Side-chain replacements in a minibinder against a bS18 acetyltransferase

The starting design was an 88-residue helical minibinder that sat against the [ribosomal protein bS18]-alanine N-acetyltransferase of Micrococcaceae, touching it with three helices and a C-terminal tail. All structures and binding effects described here were computed, and none was measured.

Target sequence: MTLSDVESVHTLESRLFPDDAWPVDMFLAELCHPVRRYTVVEFDGCVVAYAGMMAVAETGDVQTIAVAPEHEGLGIGRWLMTRMHHQAVRAGAQVMMLEVRADNHRAQRLYESMGYSAIHRRRGYYAGGCDAIIMQLDLHGPSATTTKEAPDANR

Starting binder: GEEEEEEERRRRFLEYLESKINALAVLLNRNVPPEKARRFVEEVREKVDEVPVDEKLDFLENYVESYKDDPEIARIHYLFFRKKRPAL

Predicted starting complex, target first:
């Protein structure tokens, strides 16, 4: 994501979060933040998804991830998550953290399929009183492929 | 069983809290005088330790936010503890 993307990202943000959209100035601050990484996904010249993460010390954190509803079910969310995991590993993180609405079971199932597990619940954290579920992925855990590339039997 | 799984979740959460306080210390040491950073982190650890486990994370974020009249700490709150967008 670059400064030239911010208007298009904010337009999508305002559509997806009409009561709680991040203002343009917040996206600008994110792009200038030294520990933040932001990505856009374009289709036919239009921004259809975006995500941002932060990595400090041993922890990566998903700051935002959103996909336009008309582009859901195409693997874009999984692709963005995988990209953020690689960014976190390159930054030296050991775990990846996210917060998800307790009532968003589709997203929770996606994260569980990627190896995330729930570790905490923040009561009434989101607007309207919905709880946040904090989920964690061990970036170097048992599902890691650190030795998978080189089994001699496959060569 | 369920008790062992709950203990594991609590352990992972407490480790996450520790990592979050360590990350706060890293950002403070980059942006404020070392003595101020050390004292603030020490105070944060002492106060978070006094709070029930389920409330520790909310307390940590609110405690740092309460320093909004200190420009150096208020900047760290803005950069590090800002309320996140729900993932998907």
């Amino acid at each position: 994501m670059t400064l030239s993307d911010v208007e298009s990202v904010h337009t999508l943000e305002s559509r997806l979060f009409p009561d709680d959209a991040w203002p343009v100035d917040m996206f600008l601050a994110e792009l200038c933040h030294p520990v933040r990484r932001y990505t856009v996904v374009e289709f036919d010249g239009c921004v259809v998804a975006y995500a941002g993460m932060m990595a400090v010390a041993e922890t990566g954190d998903v700051q935002t991830i959103a996909v336009a509803p008309e582009h859901e079910g195409l693997g874009i969310g999984r692709w963005l998550m995988t990209r953020m995991h690689h960014q976190a590993v390159r930054a030296g993180a050991q775990v990846m953290m996210l917060e998800v609405r307790a009532d968003n079971h589709r997203a929770q199932r996606l994260y569980e399929s990627m190896g995330y597990s729930a570790i905490h619940r923040r009561r009434g954290y989101y607007a309207g009183g919905c709880d946040a579920i904090i989920m964690q992925l061990d970036l170097h855990g048992p599902s890691a492929t650190t030795t998978k590339e080189a089994p001699d039997a496959n060569r | 069983g369920e008790e062992e799984e709950e203990e594991e979740r609590r352990r992972r959460f407490l480790e996450y809290l520790e990592s979050k306080i360590n990350a706060l210390a890293v950002l403070l040491n980059r942006n404020v005088p070392p003595e101020k950073a050390r004292r603030f982190v020490e105070e944060v650890r002492e106060k978070v330790d006094e709070v029930p486990v389920d409330e520790k994370l909310d307390f940590l974020e609110n405690y740092v936010e309460s320093y909004k009249d200190d420009p150096e700490i208020a900047r760290i709150h803005y950069l590090f503890f800002r309320k996140k967008r729900p993932a998907l």

Helix 1 lay along the target's strands, with binder R9, R12, F13 and Y16 gathered around target I119 and H120, and binder A23, V26 and L27 against target V56. Helix 3 met target R122, and helix 4 reached target H33 and R36. The tail, binder R82 to L88, ran past acidic and aromatic side chains and formed backbone hydrogen bonds with the target's strands.

Each trial made several replacements in the best design so far, called the reference, which at first was the starting design. Residues belong to the binder unless marked as the target's.

In trial 1, the R30→E/R85→L form was predicted to perform worse than the reference. R85 had formed salt bridges with target E13 and D20, rested against target F17, W22 and T64, and paired its backbone with target Q63. Leucine, with no charge to offer, lay against target R101 and Y126 instead. R30 had only grazed target V35, so the tail was the likelier cause.

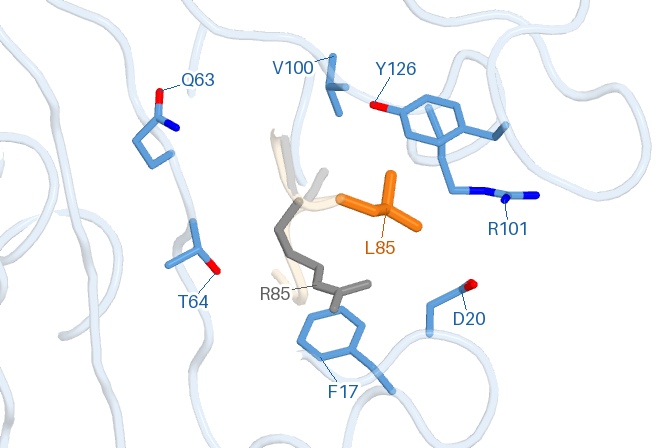
R85→L, with the old side chain gray, the new one orange and target residues, including F17, D20, R101 and Y126, blue. Dashes in these pictures mark polar contacts in a single prediction; a bond that most other predictions lack is treated as absent in the text.

Checked in silico, R9→H/L79→F/A87→L looked like a downgrade in trial 2. H9 still touched target I119, but F79 lost the backbone hydrogen bond to target H33. L87 spread over target V62, T64 and I65 while giving up alanine's backbone bonds to target E99 and Y111. Added bulk may have been a poor exchange for a well-seated backbone.

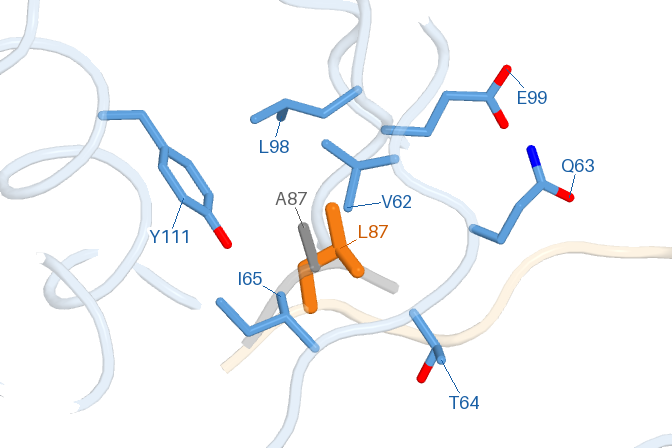
A87→L among target V62, T64, I65, E99 and Y111.

I'd call trial 3, Y78→V/R85→L, a predicted loser for binding. V78 traded contact with target A29 for a backbone bond to target R36. L85 again lacked the salt bridges, and its nonpolar contacts with target F17 and Y126 apparently could not compensate.

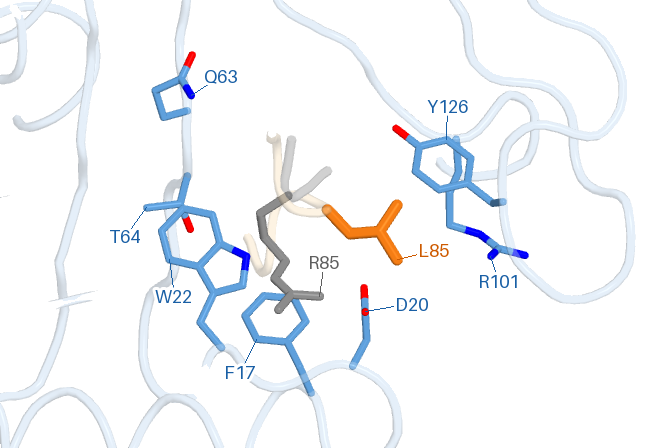
R85→L near target F17, D20, W22 and Y126.

Carrying F13→H/R85→Y/L88→V in trial 4, the binder formed a far weaker predicted interaction than the reference. F13 had touched target H120, R85 the target's acidic pair, and L88 target I65 and Y111. The variant could not be placed reliably, so no new contacts were available to explain the loss.

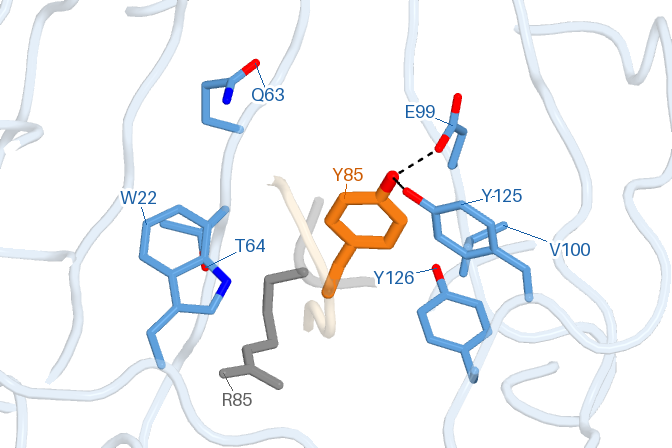
R85→Y with target W22, Q63, E99 and Y126.

In trial 5, modelled engagement by the R12→E/R82→A/R85→Y variant waned sharply. E12 lost the hydrogen bonds to target S117 and Q136, A82 lost the salt bridge to target E30, and Y85 kept only target F17. Three arginines went together, so the cost could not be divided among them.

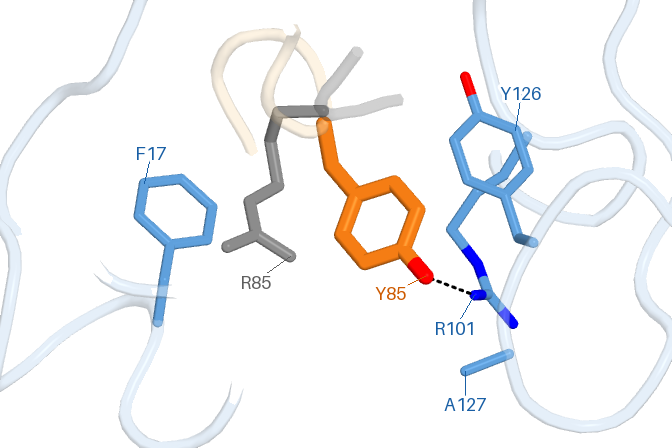
R85→Y near target F17, R101 and Y126, with the old binder overlaid on the new pose.

The computed effect of D54→Q/F80→E in trial 6 was about neutral, and the reference stayed. Position 54 remained marginal. E80 exchanged nonpolar contact with target M54 and V56 for a salt bridge to target R36, although it came close to the like-charged target D61. Y16 and S19 gained hydrogen bonds, so gains and losses may have cancelled.

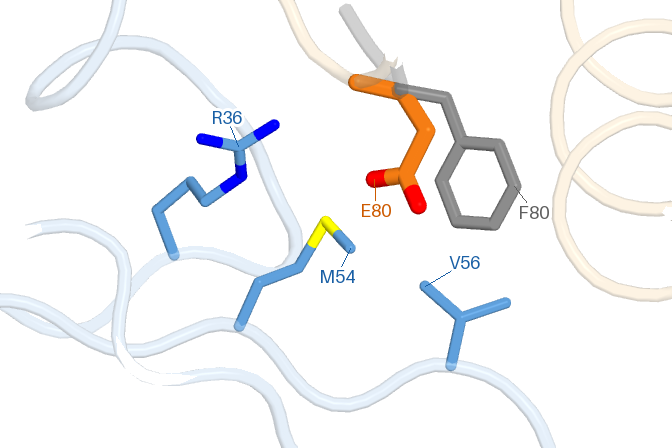
F80→E beside target R36, M54 and V56.

In trial 7, the R12→G/L57→Y form performed worse than the reference in the model. Y57 stayed against target R122, reached target I134 and hydrogen-bonded to target E99. Glycine, however, gave up the hold of R12 on target S117, I119 and Q136, and it tends to loosen helices, which plausibly outweighed those gains.

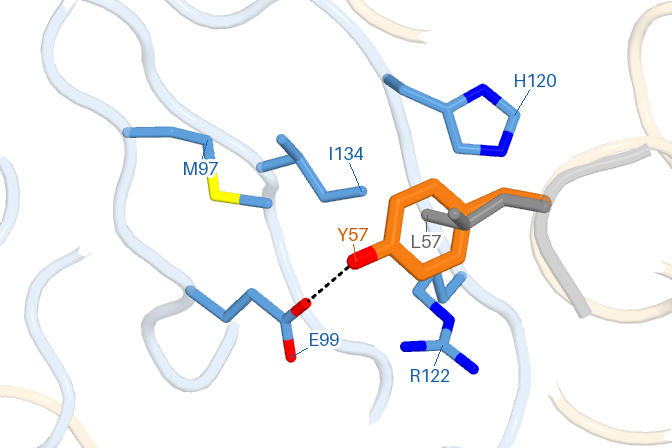
L57→Y among target E99, R122 and I134.

Checked computationally, D58→E/A87→E looked like a step down in trial 8. E58 preserved the salt bridge to target R122. E87 lost alanine's fit against target L98 and Y111 along with its backbone bonds, suggesting that this largely nonpolar site did not suit a longer, charged side chain.

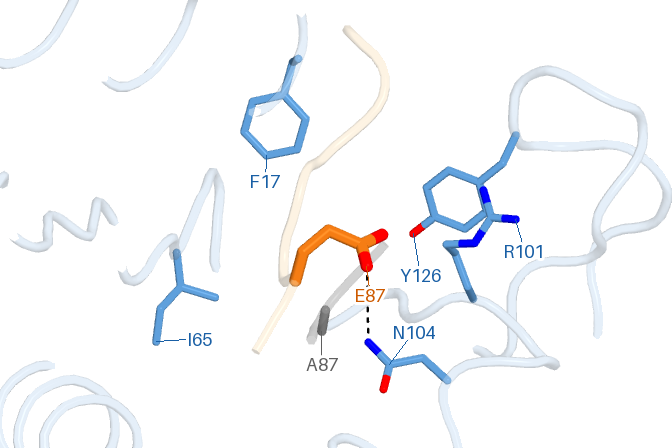
A87→E near target I65, R101 and N104, with the old binder overlaid on the new pose.

I'd count R12→E/R85→M, trial 9, as a loss for predicted binding. E12 still leaned on target I119, and M85 on target F17 and Y126, but the polar bonds of both arginines were gone. Methionine is long and flexible like arginine, so those qualities alone seemed insufficient.

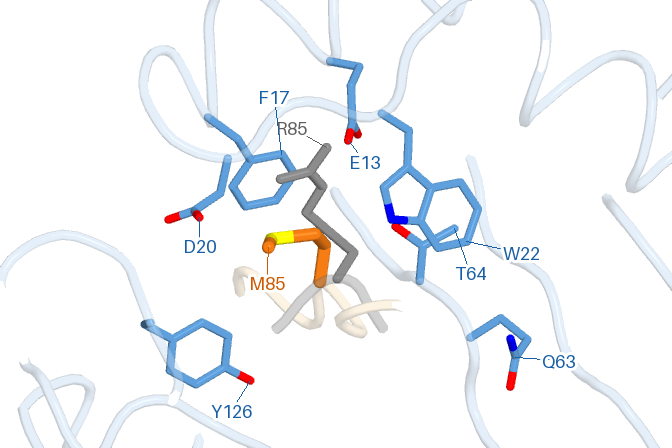
R85→M with target E13, F17, D20 and Y126.

With K84→H/R85→W in trial 10, the binder formed a weaker modelled interaction than the reference. K84 had made a salt bridge with target D61, next to the network around R85. Neither new ring found a lasting contact, despite the aromatic residues on this part of the target.

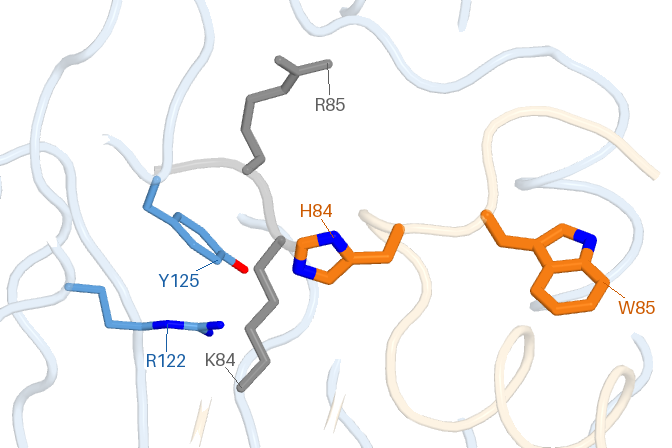
K84→H/R85→W with target R122 and Y125, the old binder overlaid on the new pose.

In trial 11, predicted engagement by the R12→F/L79→R/F80→L variant fell steeply. F12 touched target I119 and Q136 without arginine's hydrogen bonds. R79 lost the backbone bond to target H33, and L80 only brushed target M54. Contacts gained elsewhere apparently did not make up the difference.

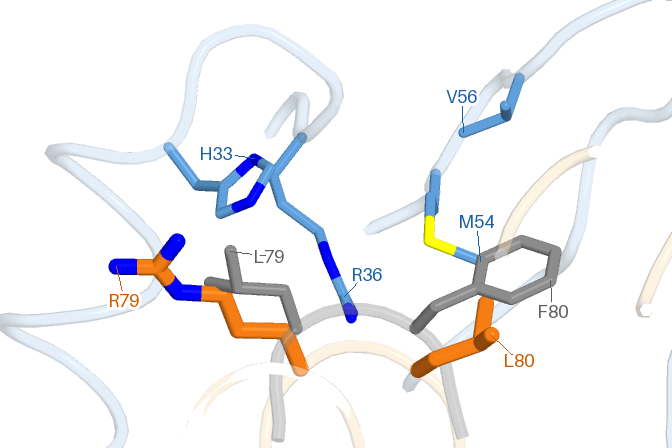
L79→R/F80→L beside target H33, R36, M54 and V56.

The computed effect of R12→E/E61→N in trial 12 was strongly detrimental. E12 again kept only target I119. Neutral N61 removed a possible repulsion from target E99, but also the salt bridge to target R122, which may have mattered more.

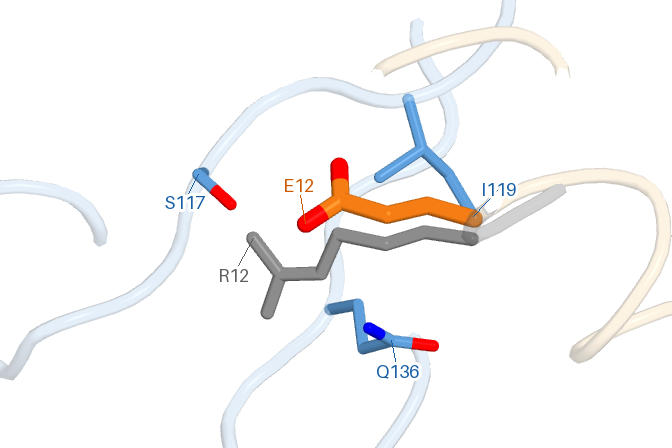
R12→E beside target S117, I119 and Q136.

In trial 13, the E61→N/K84→R form was predicted to perform far worse than the reference. N61 again let go of target R122. R84, though still positive, lost the salt bridge to target D61, a reminder that lysine and arginine differ in shape. Both trials containing N61 fared very poorly, although neither isolated it.

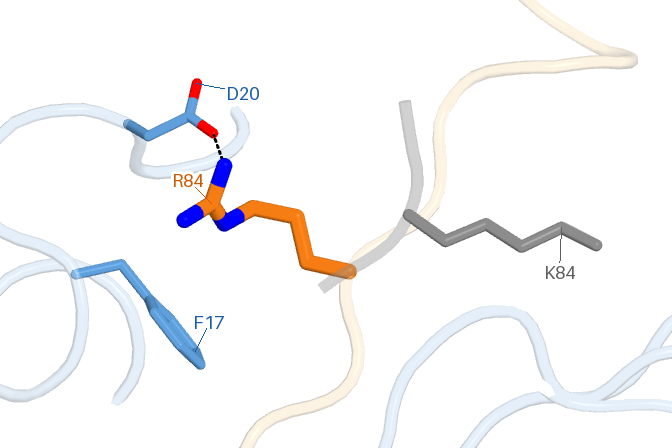
K84→R near target F17 and D20, with the old binder overlaid on the new pose.

Checked in silico, Y78→G/F80→L/R82→G looked like a wash in trial 14 and was not kept. The glycines gave up contact with target A29, M26 and E30, while L80 held target M54 and K20 gained a salt bridge to target D61. The three original side chains thus seemed replaceable, which pointed to position 12 or 79 as the trouble in trial 11.

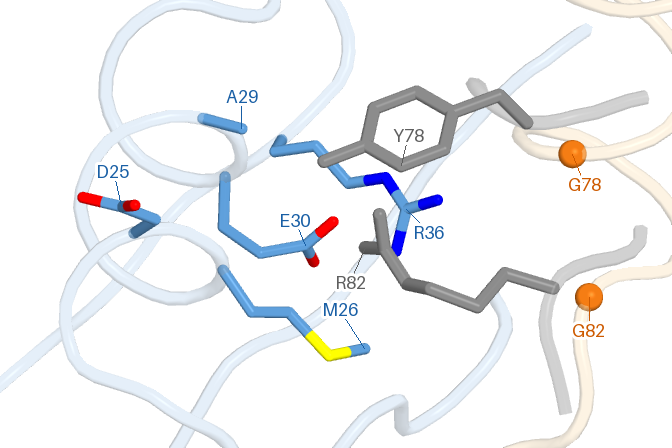
Y78→G/R82→G near target M26, A29, E30 and R36.

I'd call F13→Y/S19→R, trial 15, a predicted winner, and it became the reference. Y13 rested on target H120 as phenylalanine had. S19 had scarcely reached target T59, whereas the longer, positive R19 formed a salt bridge with target E58 and lay against target V95. That made position 19 the likelier source of the gain.

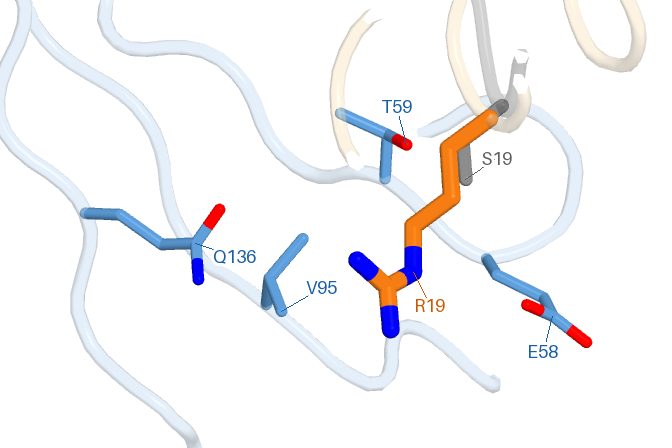
S19→R among target E58, T59 and V95.

Carrying Y13→F/R82→G/K83→P in trial 16, the binder formed a stronger predicted interaction than the new reference and replaced it, retaining R19. The restored F13 touched target I119 and H120. G82 gave up the salt bridge to target E30 but removed a positive charge near target R36. Where K83 had bonded to target Y125, P83 nestled against target W22 and M26 and made a backbone bond to target Q63. Flexible glycine beside rigid proline may have helped the tail turn onto this nonpolar patch, though neither was tested alone.

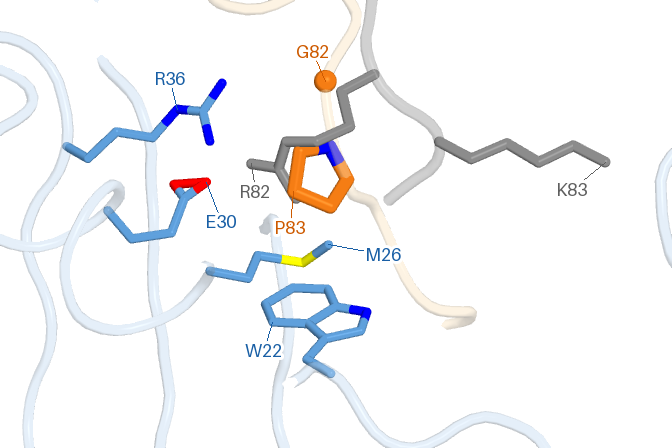
R82→G/K83→P near target W22, M26, E30 and R36, with the old binder overlaid on the new pose.

In trial 17, modelled engagement by the R9→Q/K84→Q variant waned. Q9 added a hydrogen bond to the backbone of target A118. K84 had by now bridged both target D61 and E99, and uncharged Q84 kept only its contact with target Q63. A87 also lost its hold on target L98, E99 and Y111, suggesting that lysine helped seat the rest of the tail.

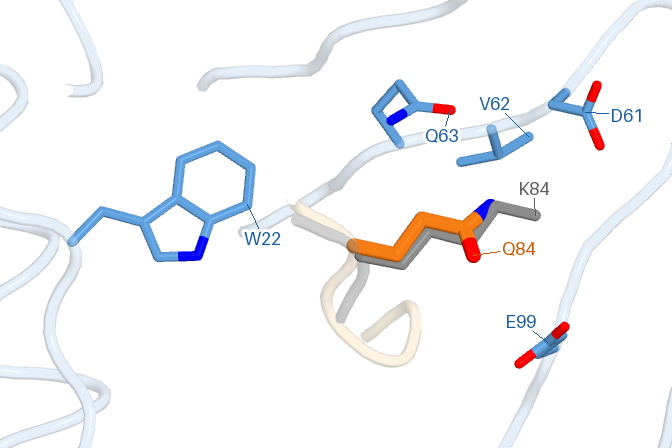
K84→Q among target D61, Q63 and E99.

The computed effect of R9→Q/Y78→A in trial 18 was roughly neutral, and the reference stood. Q9 again bonded to target A118, position 78 was peripheral before and after, and A87 lost its backbone bond to target Y111. Since Q9 was tolerated here, K84→Q was the probable liability in trial 17.

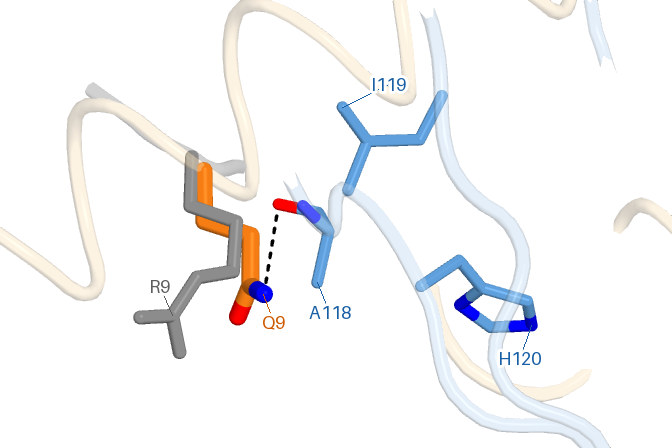
R9→Q beside target A118, I119 and H120.

The best design overall came from trial 16. It differed from the start by S19→R/R82→G/K83→P and was predicted to bind far better, with a confidently modelled interface.

Final binder: GEEEEEEERRRRFLEYLERKINALAVLLNRNVPPEKARRFVEEVREKVDEVPVDEKLDFLENYVESYKDDPEIARIHYLFFGPKRPAL

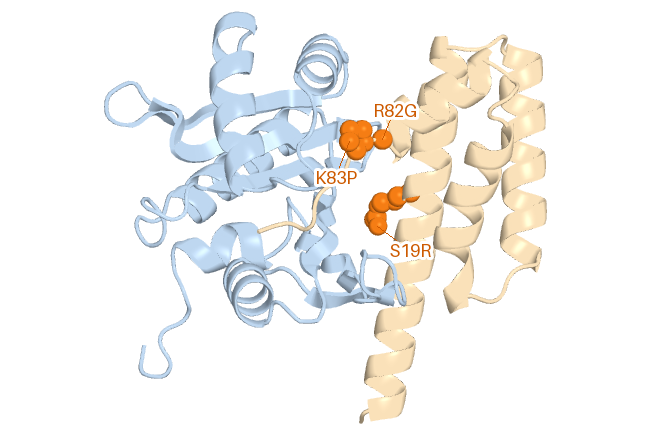
The final complex, with the target pale blue, the binder pale orange and side chains that differ from the start as orange spheres.

For this target, the predictions favored a tail that matched the target's acidic residues and kept its backbone bonds. That meant lysine at 84 for target D61 and E99, arginine at 85 for target E13 and D20, small alanine at 87, and leucine retained at 88 against target I65 and Y111. Glycine and proline at 82 and 83 suited the approach to target W22 and M26. On the helices, they favored arginine at 12 for hydrogen bonding, arginine at 19 for target E58, acids at 58 and 61 for target R122, and leucine at 79 by target H33. Positions 9, 78 and 80 appeared more forgiving. Although replacements were always tested in groups, the predictions argued against nonpolar or aromatic residues at 85, bulk at 87, and the loss of R12, E61 or K84.